Editing a minibinder against a K Homology domain

The target is a K Homology domain-containing protein from Alphaproteobacteria, and the sequence used may be a single domain of it. The site combines a strand edge with neighbouring helices and a glycine- and arginine-rich loop. All structures and effects on binding here are computed, not measured.

Target sequence: MIPRENLRQGDRIRAYILDMREEVRGPQIFLSRASNDFMAKLFTQEVPEIYDGIIEIKAVAREPGSRAKISVLSRDTSIDPVGACVGLRGSRVQAVVGELQGEKIEIIPFVEDPVGFVVNALAPAEVAKVLMDEVANRMEVVVPDDQLSLAIGRRGQNVRLASQLTGWYIDILTEAEESEKRQEEIKTRSSRFIEALNIDDVIAHLLVAEGFVML

Starting binder: MLSFIEEKENDDIKAEAFLWKDEKTGFWMIIIEVEFKEGLKELGKILTNNGDGTFQYARSIYAKNEEEAIEIAKKQLKKIFEKYVEKIKEYKKQ

Predicted complex (target, then binder):
């Protein structure tokens, strides 16, 4: 007999039923509660505006059983997509949380400006500034010292989810780390000027501080 | 995915390095966490300027393969560990 004989208890039967999406095939259908599509389906079920196509789910990023971010956009400017997904007193988002046994879900407003979207995706951390490198598809996000743990999260959970949600490479720096990085860049460029032009250290630092990087 | 790479530890602090590869994009992220040992949490709050007394580091990197990413992570772990060893040393001189 297949392993399902031991699943006559309600909890195990419920888990197999939750794995039965329309597109899944085969007798070894496993619980796919961990998939991003499962969360999107739960929100579609709970939020009529999503089912009706008024609100679009732009992306989902999950660490199943722990934390998730979902970005949403309304095609109707009179509808707050985050509010619709949260529901009255949080009733809609809490229904999804309950189905996922307490997974923490953050609903992120999608915006076209990638800097704004990354800042939103790093919630609940406060961001001081962002330096975007569009060529490298990278953002350096500077946060106050006391926001560093929130921005990164334990084992990088928050920044990893934000990166997955937005598709950007994200570096998190404090203001002190940014200053240290800038000083190291000055030293490196000054050393190149000293070696290439045979000038003293003070002159090389002045050239780097004025933005000269040619060599 | 998320892999533990290495830890460094002395009587005062423990530092751990993790490497994360986003399977969708293929880029790498180095994550380092520094934690102050039992009895030193107030010192940790001072030296990290952080209410939970820990330091965290997250940087995305380019690497040709996992071996290169691991080497970058280990070098950065050493740098950060030594930075906090020196911070503790300087504080104790006061």
């Amino acid at each position: 007999m297949i392993p399902r004989e031991n699943l006559r208890q309600g909890d195990r039967i419920r888990a197999y039923i939750l794995d039965m999406r329309e597109e899944v095939r085969g007798p070894q259908i496993f619980l796919s509660r961990a998939s991003n599509d499962f969360m999107a389906k739960l929100f579609t079920q709970e939020v009529p505006e999503i089912y009706d196509g008024i609100i679009e789910i732009k992306a989902v990023a999950r660490e199943p059983g722990s934390r998730a971010k979902i970005s949403v956009l309304s095609r109707d400017t009179s509808i707050d997509p985050v509010g619709a997904c949260v529901g009255l007193r949080g009733s809609r988002v809490q229904a999804v949380v309950g189905e996922l046994q307490g997974e923490k879900i953050e609903i992120i407003p999608f915006v076209e400006d990638p800097v704004g979207f990354v800042v939103n995706a790093l919630a609940p951390a406060e961001v001081a500034k962002v330096l975007m490198d569009e060529v490298a598809n990278r953002m350096e996000v500077v946060v106050p010292d006391d926001q560093l743990s929130l921005a990164i999260g334990r084992r990088g959970q928050n920044v990893r989810l934000a990166s997955q949600l937005t598709g950007w490479y994200i570096d998190i720096l404090t203001e002190a780390e940014e200053s240290e990085k800038r000083q190291e860049e000055i030293k490196t460029r000054s050393s190149r000027f000293i070696e290439a032009l045979n000038i003293d250290d003070v002159i090389a630092h002045l050239l780097v501080a004025e933005g000269f990087v040619m060599l | 995915m998320l892999s533990f790479i290495e830890e460094k530890e002395n009587d005062d602090i423990k530092a751990e390095a993790f490497l994360w590869k986003d399977e969708k994009t293929g880029f790498w992220m180095i994550i380092i966490e520094v934690e102050f040992k039992e009895g030193l949490k107030e010192l940790g709050k001072i030296l990290t300027n952080n209410g939970d007394g820990t330091f965290q580091y997250a940087r995305s990197i380019y690497a040709k393969n996992e071996e290169e990413a691991i080497e970058i992570a280990k070098k950065q772990l050493k740098k950060i560990f030594e930075k906090y060893v020196e911070k503790i040393k300087e504080y104790k001189k006061q």

The 94-residue binder lays its fourth strand along the target's Y169 to L173, while its other strands face the target's R155 to Q164. Each round edits the template, meaning the best design so far, and is compared with it. Edited residues always belong to the binder.

Round 1 makes D22->F, at a loop aspartate that only grazes the target's Q164. The variant is expected to be a much stronger binder and becomes the template. F22 rests against the target's S163 and Y169, probably covering surface that a short, charged side chain leaves unused.

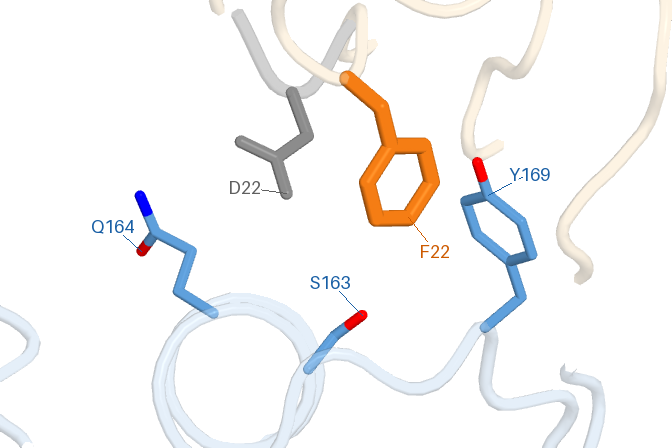
D22->F, with the old side chain in gray, the new one in orange and the target's S163, Q164 and Y169 in blue. Each close-up shows one of several predicted models, with close polar atoms joined by dashes; the text goes by what most predictions agree on, which may be fewer bonds.

Round 2 combines W20->E and E33->Q. In strand 2, W20 lies against the target's R160 and Q164; in strand 3, E33 contacts the target's R155 and hydrogen-bonds to its backbone. A much weaker binder is expected, and the template stays. The variant has no reliable placement on the target. Losing the broad ring or the charge near an arginine could each be responsible.

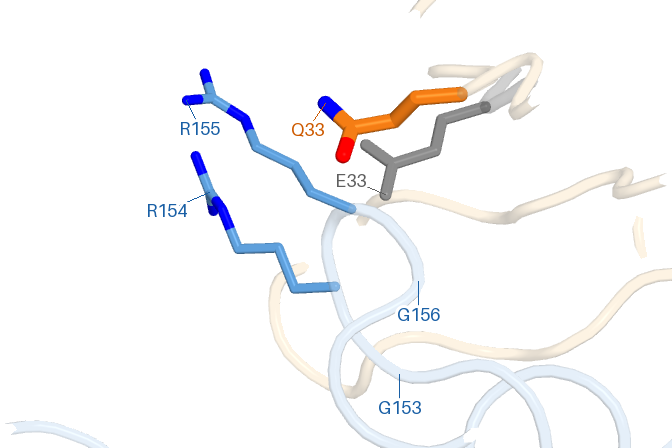
E33->Q overlaid on the template's pose, beside the target's G153 to G156.

Round 3 tries E33->D, shortening that partner of R155, with K83->R, at a helix 2 lysine salt-bridged to the target's E180. This pair is expected to bind much more weakly and is dropped. R83 keeps the bridge, and D33 keeps the backbone hydrogen bond but loses its other contact with R155. Shorter reach may matter, though these small shifts hardly explain so large a drop.

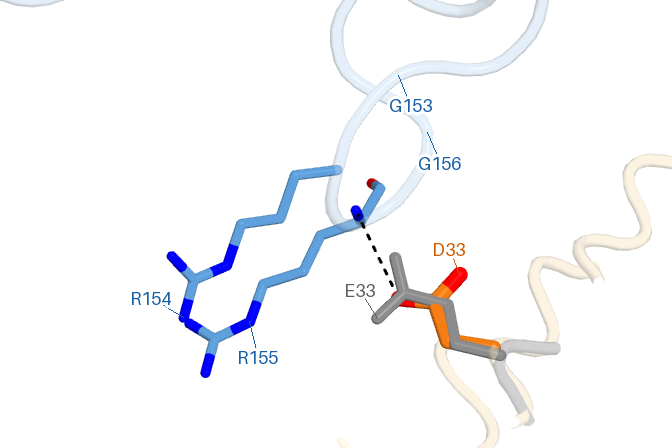
E33->D beside the target's G153 to G156.

Round 4 makes F27->P and S60->Q. F27, in strand 3, touches the target's Y169, while S60, in strand 4, forms hydrogen bonds involving the target's R138, I170 and D171. The result is expected to be a much weaker binder, so neither edit is kept. No dependable complex emerges. Proline may disrupt its strand, or glutamine may be too long for the strand junction.

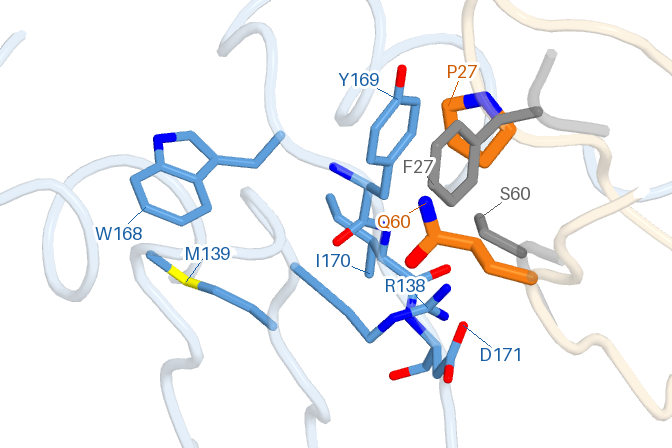
S60->Q and F27->P overlaid on the template's pose, near the target's R138 and W168 to D171.

Round 5 pairs E35->F, at a strand 3 position without lasting target contact, with S60->N at the same junction. The expectation is a stronger binder, and both edits enter the template. N60 retains serine's hydrogen bonds, adds one to the target's D171 and touches Y169. F35 still makes no lasting contact, so asparagine is the likelier contributor, although it is not tested alone.

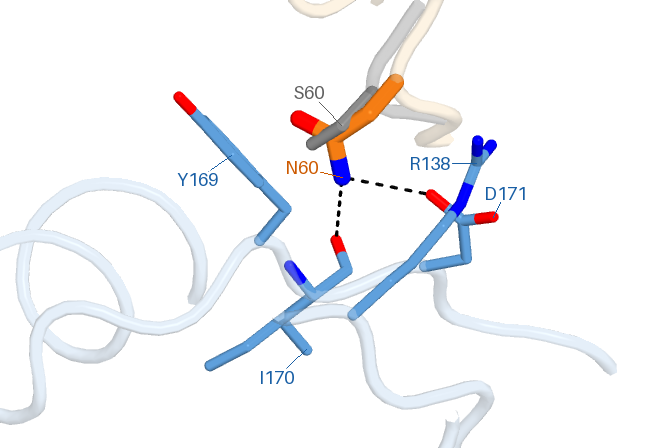
S60->N beside the target's R138, Y169, I170 and D171.

Round 6 makes Q56->I and N60->Q, which lengthens the new asparagine. Q56, in strand 4, touches the target's S149 and I152 and hydrogen-bonds to the backbone of G153. Binding is expected to be much weaker, and the template stands. The variant cannot be positioned with confidence. Both designs carrying Q60 share this result, suggesting that it overreaches, but each has another edit that could be responsible.

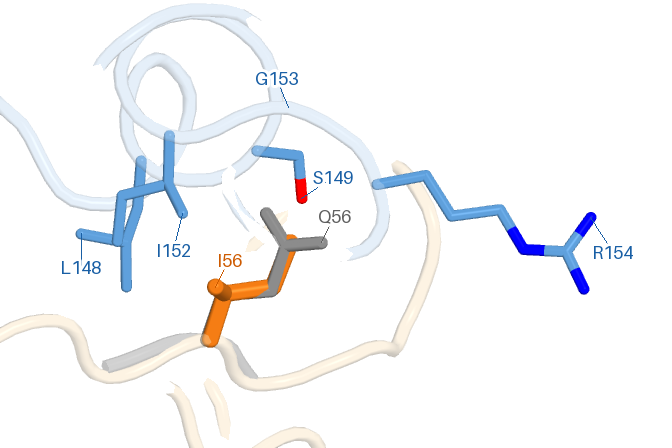
Q56->I overlaid on the template's pose, near the target's L148, S149 and I152 to R154.

Round 7 introduces N49->K and F55->R. Loop residue N49 hydrogen-bonds to the target's D145, and F55, in strand 4, sits against the target's L148 and E177. The variant is expected to be a much weaker binder and is set aside. K49 forms a salt bridge with D145 and R55 with E177, while the binder's R59 loses contact with the target's L173. Exposed charge pairs may be poor compensation for an aromatic ring and a close polar fit.

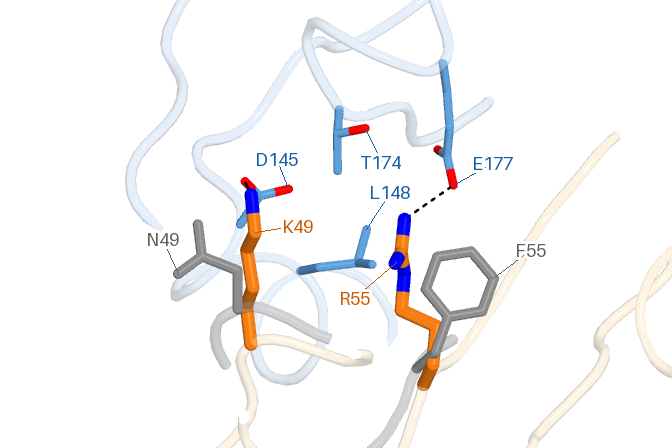
F55->R and N49->K near the target's D145, L148, T174 and E177.

Round 8 makes K83->E alone, reversing the charge that pairs with the target's E180. A much weaker binder is the expected result, and lysine stays. E83 has no persistent target contact. The likely cause is the lost salt bridge, perhaps with repulsion from this acidic helix.

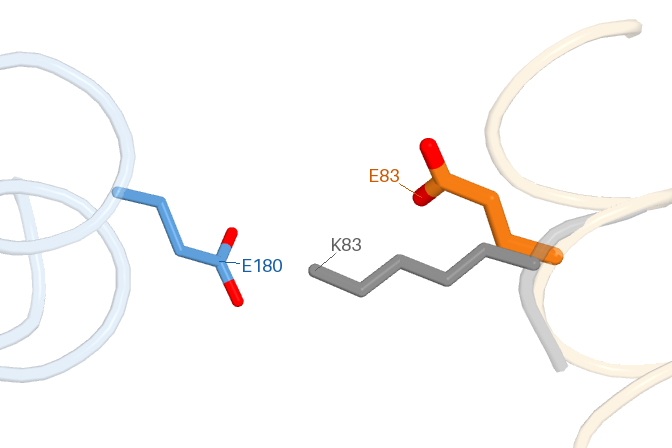
K83->E beside the target's E180.

Round 9 tests I31->Y, in strand 3, where isoleucine nestles against the target's R155, G156 and R160. This design is expected to be a much weaker binder and is not kept. Y31 reaches I152 and hydrogen-bonds to the R155 backbone, but leaves R160. The binder's E33 loses R155, and its W20 loses Q164. The ring seems too large, gaining contacts at its neighbours' expense.

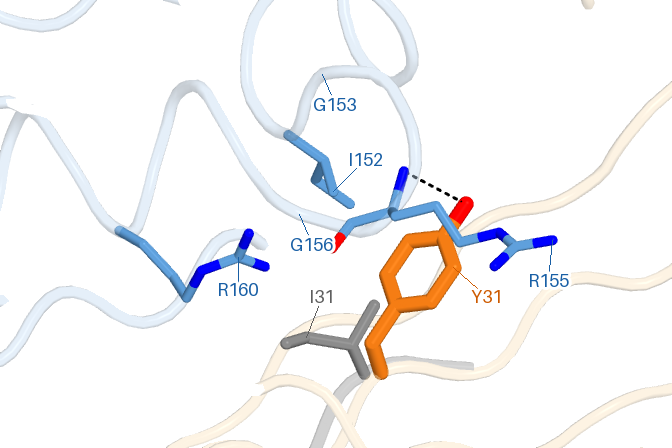
I31->Y among the target's I152, G153, R155, G156 and R160.

Round 10 combines T48->H, at a helix 1 residue that just brushes the target's D145, with N60->D, at the asparagine bonded to the target's D171. The pair is expected to bind much more weakly, leaving the template unchanged. H48 remains marginal, while D60 puts a negative charge beside D171. Repulsion is plausible, but the binder's nearby 49 to 52 loop also loses hydrogen bonds to D145 and S149, so histidine may contribute.

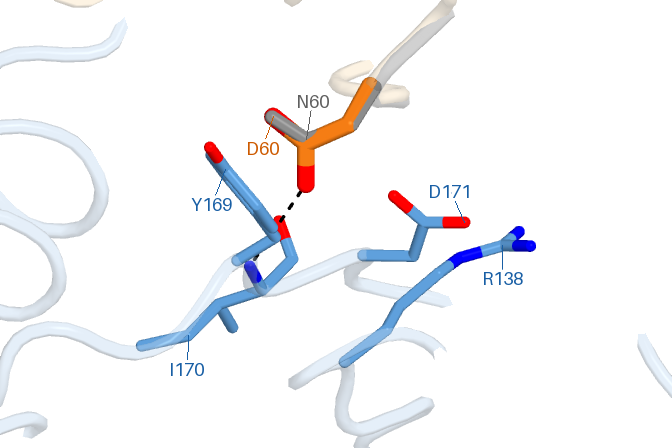
N60->D beside the target's R138, Y169, I170 and D171.

Round 11 makes D52->E and Q56->Y. Loop residue D52 hydrogen-bonds to the target's S149, and Q56 lies over S149 and I152, bonded to the G153 backbone. The variant is expected to be a stronger binder and takes over as the template. E52 keeps the S149 bond. Y56 gives up the G153 bond but spreads across L148, S149, I152 and G153. A flat ring may suit this partly nonpolar surface, though the gain belongs to the pair.

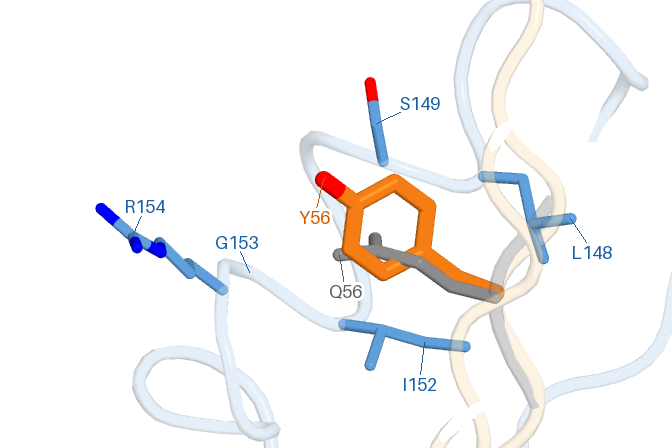
Q56->Y near the target's L148, S149 and I152 to R154.

Round 12 tries F27->M, at the ring touching the target's Y169, and I80->V, in helix 2 with no lasting target contact. Expected binding is about the same, so the template is retained. M27 still meets Y169 and V80 stays off the target, suggesting that another nonpolar side chain can serve at 27.

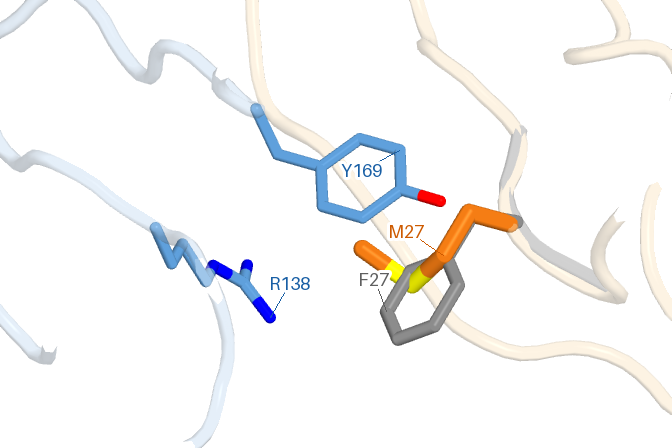
F27->M beside the target's R138 and Y169.

Round 13 makes L2->F and Y57->G. L2, in strand 1, contacts the target's R155 and R160; Y57, in strand 4, only skims the target's I152 and E177. The design is expected to be a much weaker binder and is discarded. F2 keeps leucine's partners, but beside G57 the binder's F55 loses E177 and its Y56 loses L148. Glycine may loosen the pairing strand, although F2 is not ruled out.

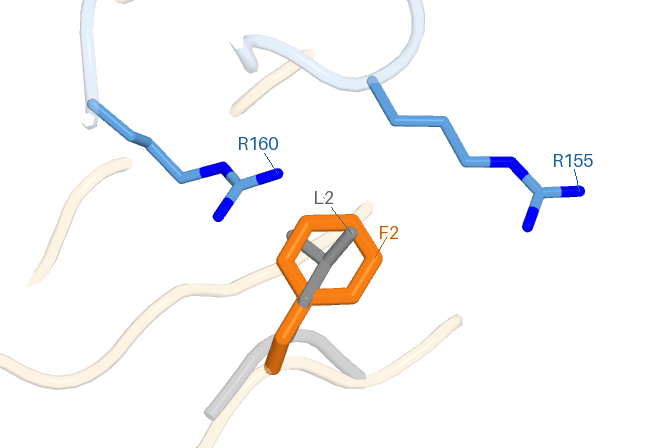
L2->F beside the target's R155 and R160.

Round 14 returns to E33->D, now alone, at the glutamate bonded to the target's R155 backbone. A weaker binder is expected, so glutamate remains. D33 keeps that bond and touches R154, but the binder's M29 loses R160 and its Y56 loses L148. The shorter side chain may pull the interface out of position, which could also explain part of round 3.

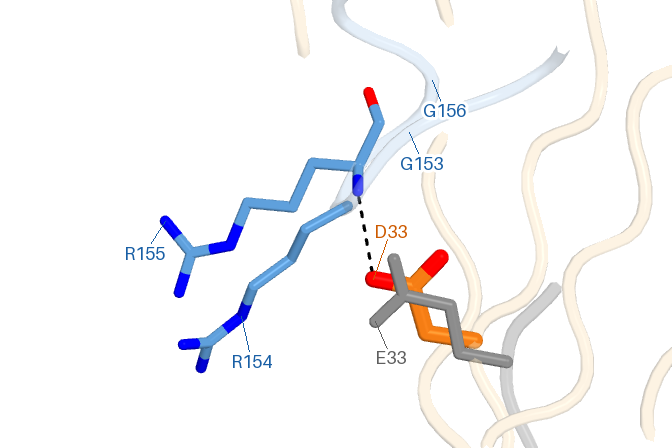
E33->D next to the target's G153 to G156.

Round 15 makes R59->Y in strand 4. The arginine lies along the target's D171 and L173, hydrogen-bonds to the I172 backbone and salt-bridges to E177. This variant is expected to be a much weaker binder and is not adopted. Y59 touches only D171, apparently unable to replace arginine's combination of reach, hydrogen bonding and charge.

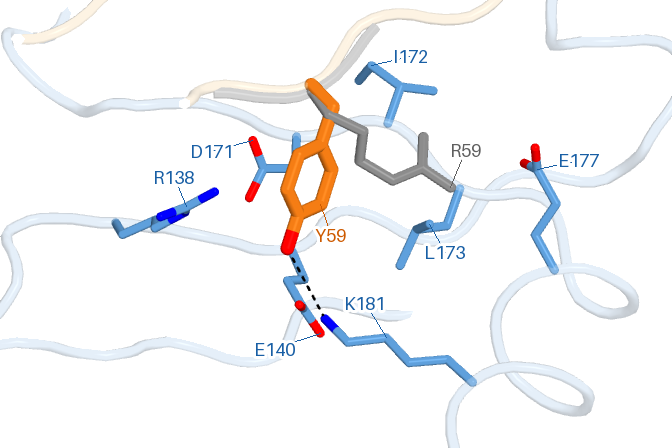
R59->Y near the target's D171 to L173, E177 and K181.

Round 16 pairs F27->M, again facing the target's Y169, with E86->K, a helix 2 position without persistent target contact. The variant is expected to be a comparable binder, and the template holds. M27 preserves the Y169 contact and K86 finds no steady partner, consistent with tolerance at both positions.

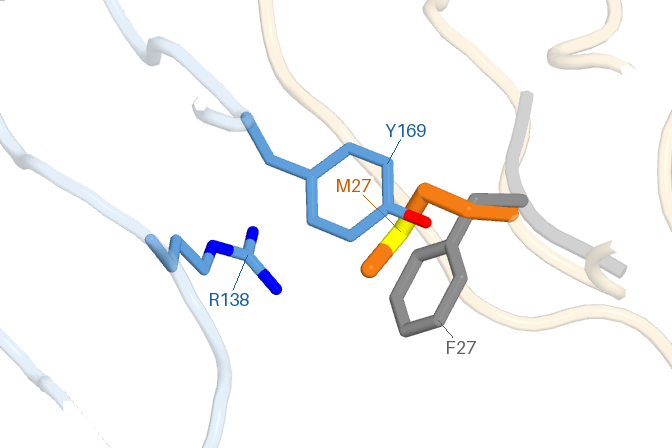
F27->M near the target's R138 and Y169.

The best design is the round 11 template, carrying D22->F, E35->F, D52->E, Q56->Y and S60->N. It is expected to be a much stronger binder than the start, with a confidently modelled interface.

Final binder: MLSFIEEKENDDIKAEAFLWKFEKTGFWMIIIEVFFKEGLKELGKILTNNGEGTFYYARNIYAKNEEEAIEIAKKQLKKIFEKYVEKIKEYKKQ

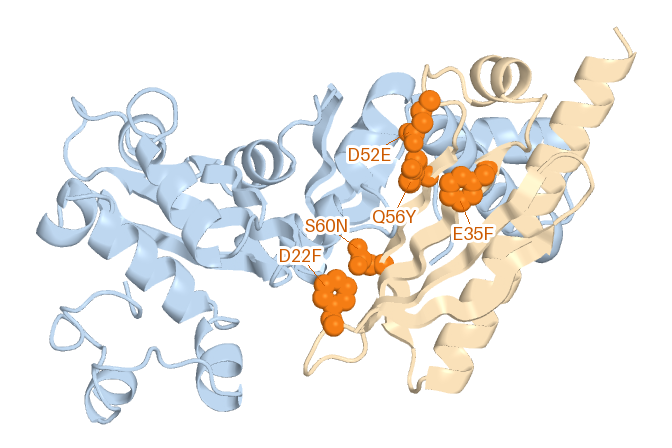
The final complex, with the target in pale blue, the binder in pale orange and side chains that differ from the start as orange spheres.

The predictions favor a binder strand paired with the target's I170 to I172, through A58 and its neighbours. Along it they favor arginine at 59 for the target's E177, a compact neutral amide at 60 beside D171, and aromatic rings at 55 and 56 over L148 and I152, though the evidence at 55, 56 and 60 comes from paired edits. The target's Y169 suits nonpolar cover, with phenylalanine at binder position 22 and phenylalanine or methionine at 27. Against the target's R155 to R160, the favored arrangement keeps the binder's W20, a modestly sized I31 and the full reach of E33. Lysine at 83 suits the target's E180.

The predictions argue against a bulky ring at 31, a shorter acid at 33, tyrosine at 59 and negative charge at 83. With less certainty, they also disfavor glutamine or aspartate at 60, proline or glycine in the contacting strands, and trading established contacts at 49 and 55 for salt bridges.